# A minibinder against acyl-coenzyme A thioesterase 13

The starting design is a 64-residue minibinder with an N-terminal loop and two helices, set against acyl-coenzyme A thioesterase 13 from Rhabditomorpha.

Target sequence: MRPISASEGRVKVEFEVTPAMTNPWGGLHGGCTATLVDVVTTAACLVTPRGKPGVSVDLHVTYLAAAREGDSLIMDAEVIKAGKTLAFTRADLILKESNRIVATGLHTKAFPPEK

Starting binder sequence: EPEFEFEGNDPRMRRRMKRLKNWARREIEEAEERAGDDDDDIAKAAIEFLKSLLALAELYLQSQ

Backbone model:
């Protein structure tokens, strides 16, 4: 797994699907995809003026295509709106070779007021 | 097309990369502590992602 880029509110990483990431049918495990969306969209939040990881309010993943062991994928995560107490983020999981979208994610983070 | 790139050498971006580095390191430590009693494949994948983000932040900070 290797980083590709980071800019304000956007993080891209590349990784290869390992056997540990797959379900019994040989495809990338949906729980793994959801966890990776959570991690990388949180990282995108840290690369913003607010610079905090926040807490998850909603995590929604849409599974669009299969990925298999040995596939190279790009996770492309971006903060699409940062409000006062919420940040709305997205991520695309993309097959590097074909540019096919494997999954899309939406992740809403909350930043409670300091006490 | 660059294989590895950063958006300039902005002092604000430097601070954000320090935050990302510190956050990723803490998350790795916590996840590794939890995984010590369990062989959780999803947790292992998350740790590898966190290590990649840590490496990204460190590379940025070294390039200043």
């Amino acid at each position: 797994m290797r980083p590709i880029s980071a800019s304000e509110g956007r993080v891209k990483v590349e990784f290869e699907v390992t056997p540990a990431m797959t379900n019994p049918w040989g495809g990338l495990h949906g729980g793994c995809t959801a966890t990776l969306v959570d991690v990388v969209t949180t990282a995108a939040c840290l690369v913003t003026p607010r610079g905090k990881p926040g807490v998850s309010v909603d995590l929604h993943v849409t599974y669009l295509a299969a990925a298999r062991e040995g596939d190279s994928l790009i996770m492309d995560a971006e903060v699409i709106k940062a409000g006062k107490t919420l940040a709305f983020t997205r991520a695309d999981l993309i097959l590097k070779e074909s540019n096919r979208i494997v999954a899309t994610g939406l992740h809403t983070k909350a930043f409670p007021p300091e006490k | 097309e660059p294989e590895f790139e950063f958006e300039g050498n902005d002092p604000r971006m430097r601070r954000r990369m320090k935050r990302l580095k510190n956050w990723a390191r803490r998350e790795i430590e916590e996840a590794e502590e939890r995984a010590g009693d369990d062989d959780d494949d999803i947790a292992k994948a998350a740790i590898e992602f966190l290590k990649s983000l840590l490496a990204l932040a460190e590379l940025y900070l070294q390039s200043q």

The binder's loop runs beside the target's N-terminal stretch. In helix 1, binder R16 forms a salt bridge with target E8, while binder L20 and W23 rest on the target helix around A43 and L46. Helix 2 lays binder I42, A45, F49 and L53 across a largely nonpolar surface of helices and strands.

All structures and binding outcomes here are computational estimates, and none has been measured. Each design is compared with the template, the best sequence up to that point. Mutations always refer to the binder.

## 1. F49I

With F49I, computed binding goes up sharply. In helix 2, the phenylalanine touches target M1, V13, F15, L36 and V40. Isoleucine keeps F15 and L36 and meets V39 and M75 in place of the others. Both side chains are hydrophobic, so the gain probably comes from shape, with a compact, branched group fitting this hollow better than a flat ring. This design becomes the template.

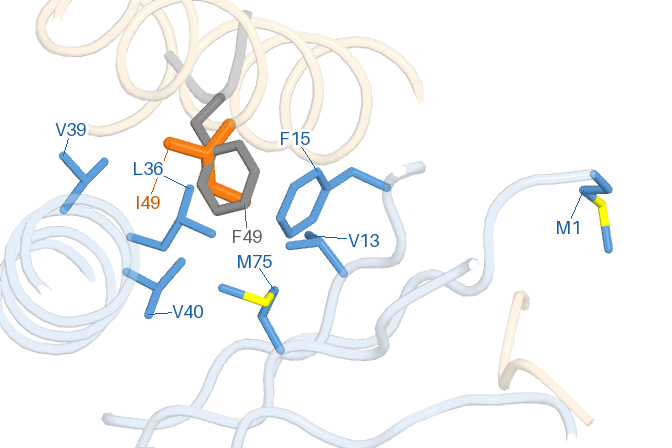
F49I beside target F15, L36, V39 and M75, with the old side chain gray, the new one orange and target residues blue. These views use one predicted model apiece and draw its polar contacts as dashes; the description keeps to bonds found in a majority of the models.

## 2. L20F and A46S

Together, L20F and A46S greatly reduce predicted binding. In the template, binder L20 rests against target A43, and binder A46 grazes target T35. The mutant cannot be placed reliably, so its contacts are unknown. A ring may crowd position 20, or a hydroxyl may be unwelcome at 46. Neither mutation is kept.

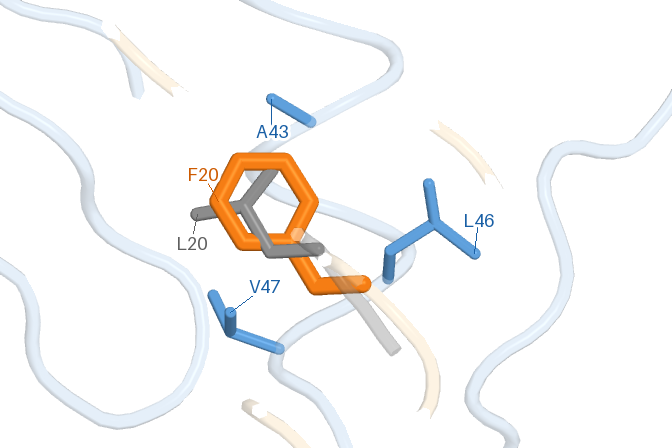
L20F with target A43, L46 and V47.

## 3. P2L and F6Y

The loop mutations P2L and F6Y leave predicted binding about the same. Binder P2 only brushes target M1, and leucine finds no lasting partner. Binder F6 lies against target S5 and A6, whereas tyrosine just skims A6. These loop contacts seem to tolerate some loosening. The template stands.

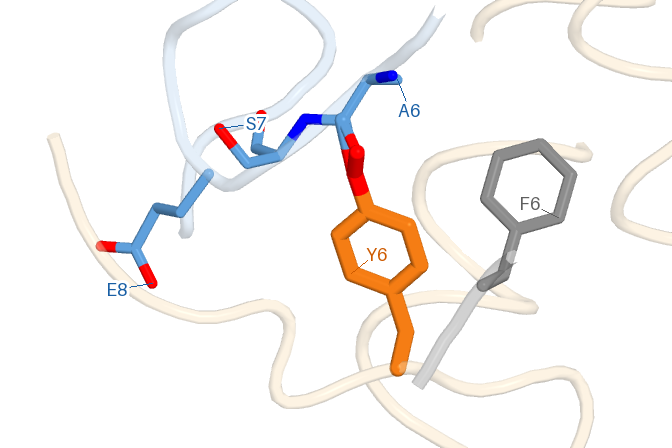
F6Y near target A6, S7 and E8, with the old binder superimposed on the new pose.

## 4. F6M and A45G

The modelled interaction gets weaker with F6M and A45G. Methionine gives up the ring's contacts with target S5 and A6. In helix 2, alanine sits against target M21 and C32, which glycine only grazes. Glycine removes a methyl group and tends to destabilize helices, a plausible cost, though the loop mutation may share the blame. Both are dropped.

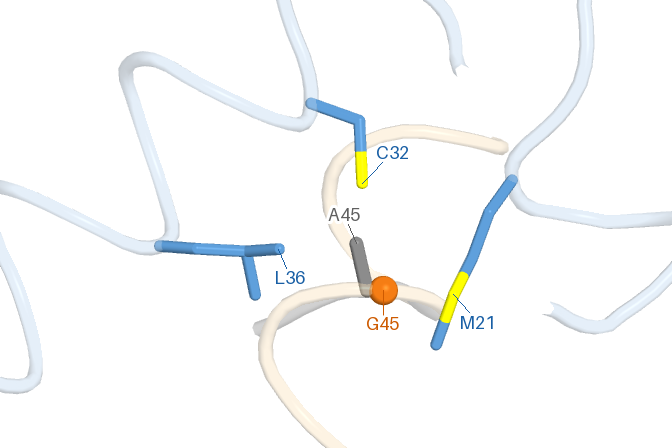
A45G with target M21, C32 and L36.

## 5. W23M and L59F

Computed binding goes down when W23M is paired with L59F. The broad indole of binder W23 covers target T42, A43, L46 and P53, and methionine retains only L46. At position 59, which had no stable partner, phenylalanine makes a glancing contact with target P3. The shrunken footprint at 23 is the likelier cause, and the template is retained.

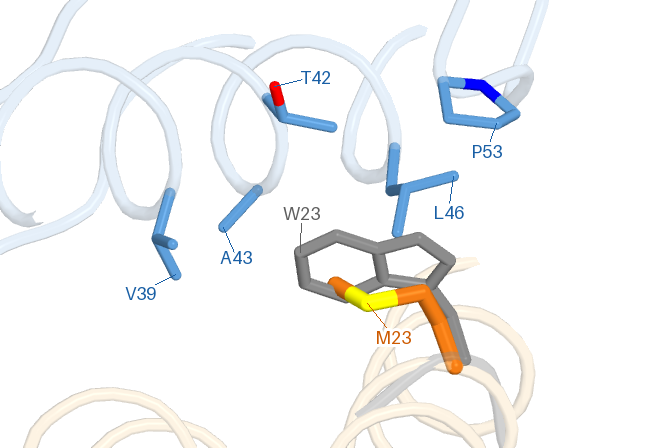
W23M with target T42, A43, L46 and P53.

## 6. L56A

L56A makes no real difference to computed binding. Near the end of helix 2, leucine contacts target S5, V11 and V13, while alanine touches I4 instead. Helix 1 gains contacts, including a hydrogen bond from binder R19 to the backbone of target P49, which may offset the loss. The template keeps its leucine.

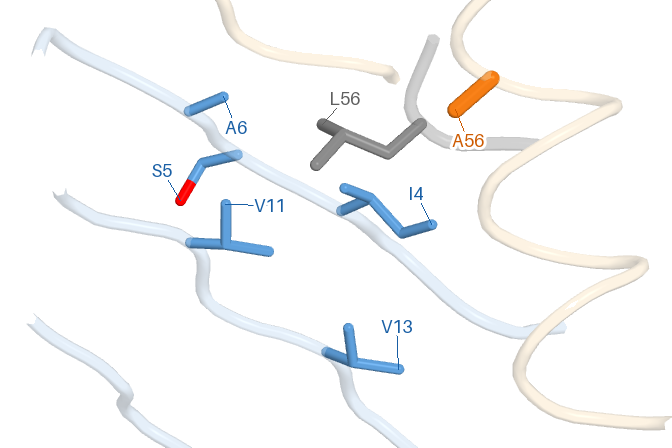
L56A with target I4, S5, V11 and V13.

## 7. R19G and I42V

Predicted binding is essentially unchanged by R19G and I42V. Glycine loses the arginine's contact with target G51. Valine, one carbon smaller than isoleucine, stays on target T35 but no longer reaches G31. Neither lost contact appears essential, and neither mutation is carried forward.

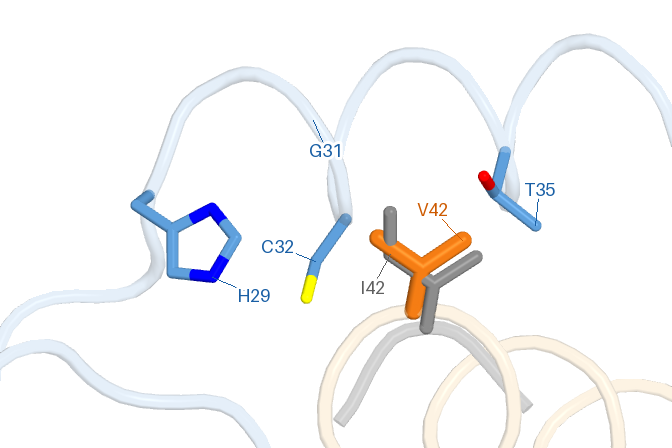
I42V with target G31, C32 and T35.

## 8. P2Y and E48L

Combining P2Y with E48L weakens the modelled interaction. Tyrosine settles against target R2, and leucine adds target M1 to the glutamate's contact with M21. However, binder I49 loses target F15, and binder S52 loses its hydrogen bond to the backbone of target E14. The new contacts may come at the expense of how well helix 2 is seated. The pair is discarded.

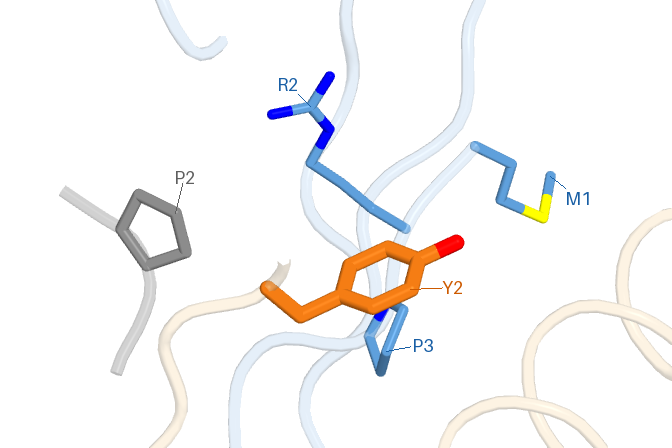
P2Y near target M1, R2 and P3, with the old binder overlaid on the new pose.

## 9. W23M

On its own, W23M sends computed binding steeply down. No dependable arrangement of the complex emerges once the indole covering target T42, A43, L46 and P53 is gone. A thin, flexible methionine apparently cannot replace that rigid surface. The contacts do not explain why design 5, with L59F as well, suffers less. W23 stays.

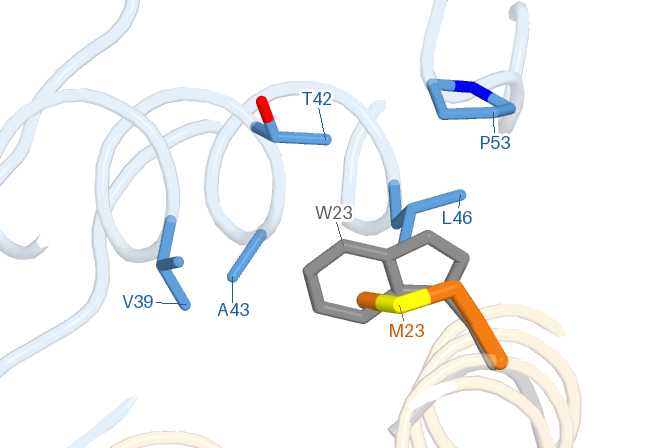
W23M with target V39, T42, A43, L46 and P53.

## 10. R19V and L53Y

With R19V and L53Y, the modelled interaction gets much weaker. In the template, binder R19 touches target G51, and binder L53 lies against target V13 and A43. The mutant's placement is too uncertain to read. Valine is a poor helix former and tyrosine is bulky for this nonpolar site, so either could contribute. Both are set aside.

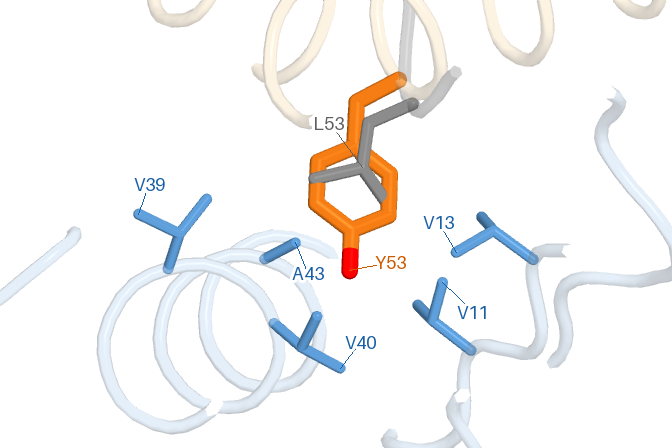
L53Y with target V11, V13, V40 and A43.

## 11. A31Y

Computed binding holds level with A31Y. This helix 1 alanine has no persistent contact with the target, and even tyrosine only just reaches target T35. The position seems too peripheral for a ring to add much, and the template is unaltered.

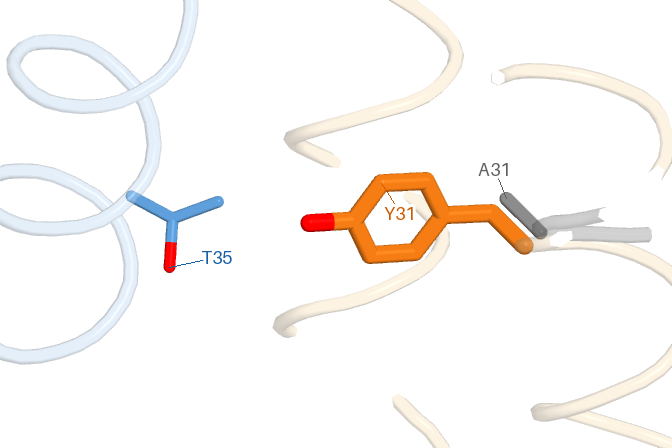
A31Y near target T35.

## 12. M13K and R16E

M13K and R16E together reduce predicted binding severely. Methionine lies on target A6 and S7, whereas lysine makes only faint contacts. Glutamate at 16 still touches target V47 and T48, but it loses P49 and puts a negative charge beside target E8, where arginine formed a salt bridge. Repulsion is a likely cause, although its effect cannot be separated from that of M13K. Neither is adopted.

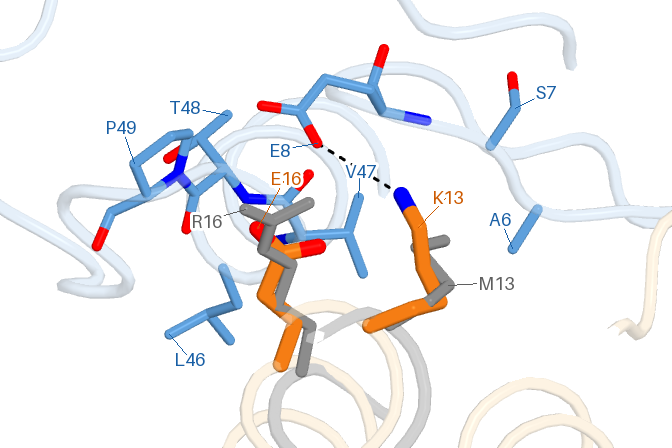
R16E and M13K with target A6, S7, E8, V47, T48 and P49.

## 13. P2A and R16K

After P2A and R16K, the modelled interaction is about as strong as before. Alanine sheds only a marginal contact with target M1. Lysine preserves the salt bridge with target E8 and the contacts with V47, T48 and P49, as suits another long, positive side chain. The template remains in place.

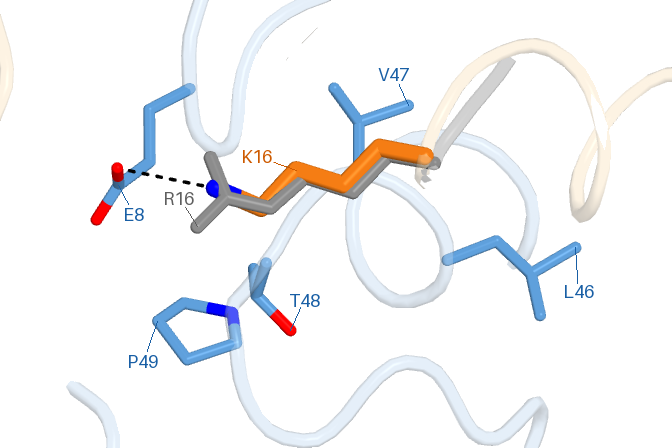
R16K with target E8, V47, T48 and P49.

## 14. R19H

R19H lowers computed binding. Histidine scarcely reaches target G51, and binder D41 and A45 both lose target C32. Since glycine was tolerated here in design 7, losing the G51 contact is an unlikely explanation. The ring may shift the binder's seating, but the contacts do not settle the matter. Arginine is retained.

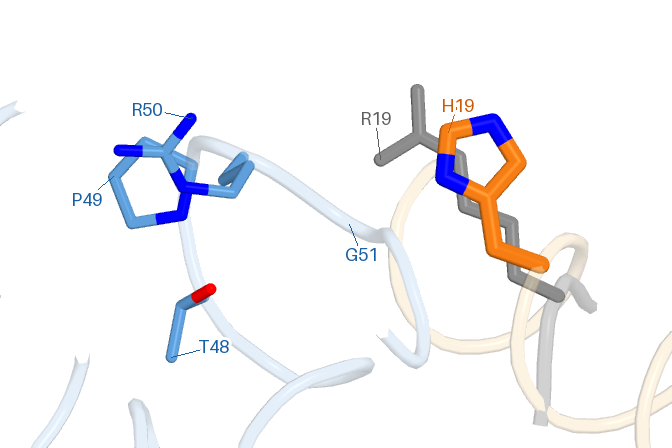
R19H with target T48, P49, R50 and G51.

## 15. R16Q and A45V

Predicted binding is reduced by R16Q and A45V. Glutamine stays against target V47 and T48 and hydrogen-bonds to the T48 backbone, but loses E8 and P49. Binder R12 takes over the salt bridge with target E8. Valine adds target L36 to the alanine's contacts, while nearby binder D41 and E48 lose target C32 and M21, respectively. Poorer coverage at 16 or crowding at 45 could be responsible, and both mutations are left behind.

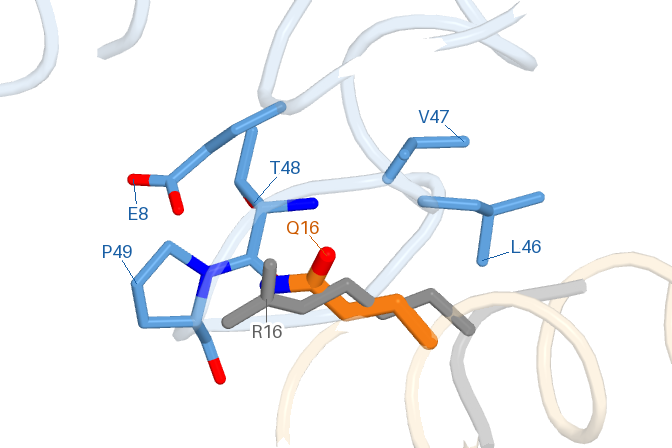
R16Q with target E8, V47, T48 and P49.

## 16. L53Y

L53Y alone makes the modelled interaction far weaker, leaving no trustworthy model of the complex. The space that leucine occupies by target V13 and A43 probably cannot take a larger ring with a polar tip. This mutation is enough to account for the drop in design 10, so the effect of R19V remains unknown. L53 stays.

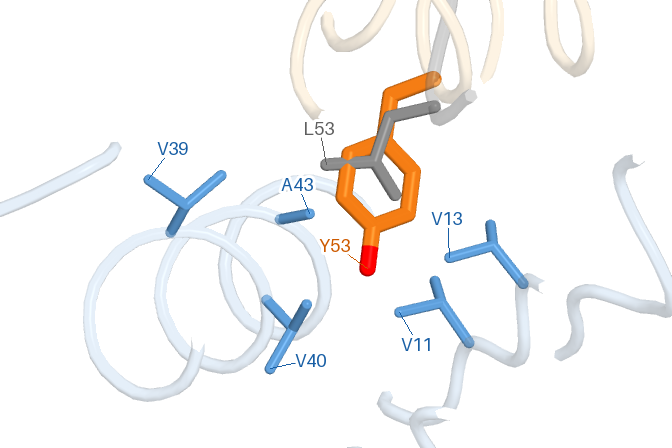
L53Y with target V11, V13, V39, V40 and A43.

## 17. F4Y and R16Y

With F4Y and R16Y, predicted binding is improved. In the loop, tyrosine touches target I4 more lightly than phenylalanine does. At 16, tyrosine covers target E8, V47, T48 and P49 as arginine did, while binder R12 supplies the salt bridge to E8. Binder R19 gains a hydrogen bond to the backbone of target T48, and binder L20 gains target V47. The ring at 16 may help helix 1 settle against this loop, but neither mutation is tested alone. Both enter the template.

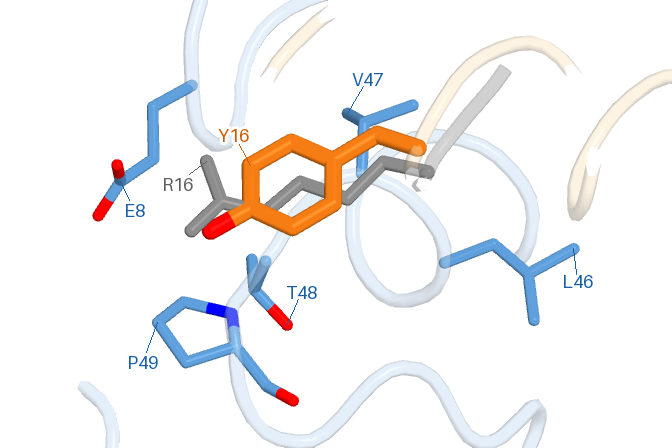
R16Y with target E8, V47, T48 and P49.

## 18. D10N and E29A

D10N and E29A leave computed binding much where it was. Neither the loop position nor the helix 1 position holds a contact with the target, before or after. Removing these negative charges outside the interface seems to matter little, and the template from design 17 continues.

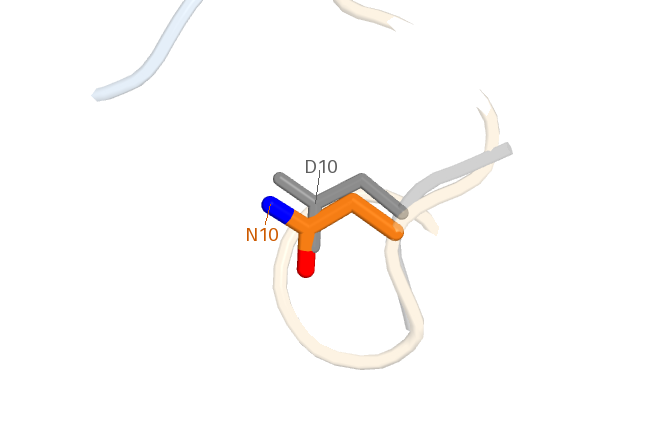
D10N, with no target residue close enough to be drawn.

## 19. S52L

With S52L, computed binding goes down. The helix 2 serine touches target V13 and hydrogen-bonds to the backbone of target E14. Leucine loses both interactions and only brushes target R2, E14 and F15, while the salt bridge from binder R12 to target E8 also disappears. A small polar group seems better suited to this strand backbone, and serine is kept.

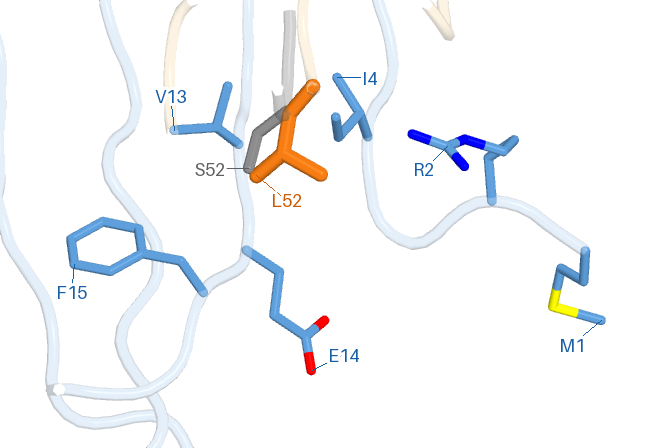
S52L with target R2, V13, E14 and F15.

## What this target wants from a binder

The best sequence is design 17, which carries F4Y, R16Y and F49I. Its predicted binding is far stronger than that of the starting design, and its interface is modelled with confidence.

Final binder sequence: EPEYEFEGNDPRMRRYMKRLKNWARREIEEAEERAGDDDDDIAKAAIEILKSLLALAELYLQSQ

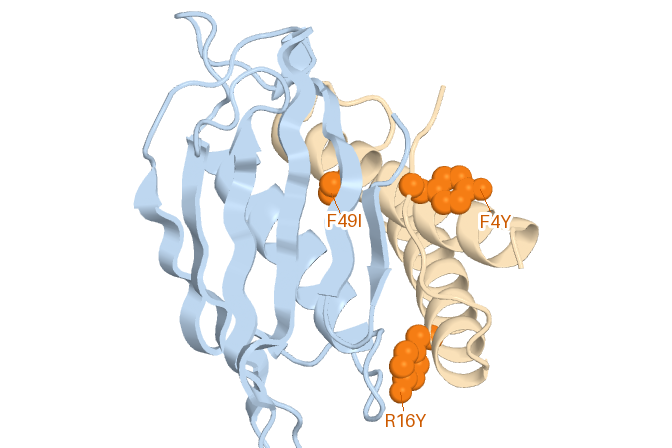
The whole final complex, with the target pale blue, the binder pale orange and side chains that differ from the start as orange spheres.

On helix 2, the predictions favor closely fitted aliphatic side chains: isoleucine at 49 against target F15, L36, V39, V40 and M75, and leucine at 53 against target V11, V13 and A43. Aromatic rings fare worse at both positions. Serine suits 52, beside the backbone of target E14. Alanine is the cautious choice at 45, although glycine and valine are tested only in pairs.

On helix 1, they favor a broad tryptophan at 23 over target T42, A43 and L46. Position 16 appears to need a side chain that spans target E8 and the V47 to P49 loop, as tyrosine, arginine and lysine do, with a positive charge at 16 or 12 to pair with E8. M13 and L20 are best retained on the limited evidence available.

Binder positions 10, 29, 31 and 56 tolerate the mutations tried, without gain. The predictions argue against methionine at 23, histidine at 19, leucine at 52, tyrosine at 53 and, probably, a negative charge facing target E8.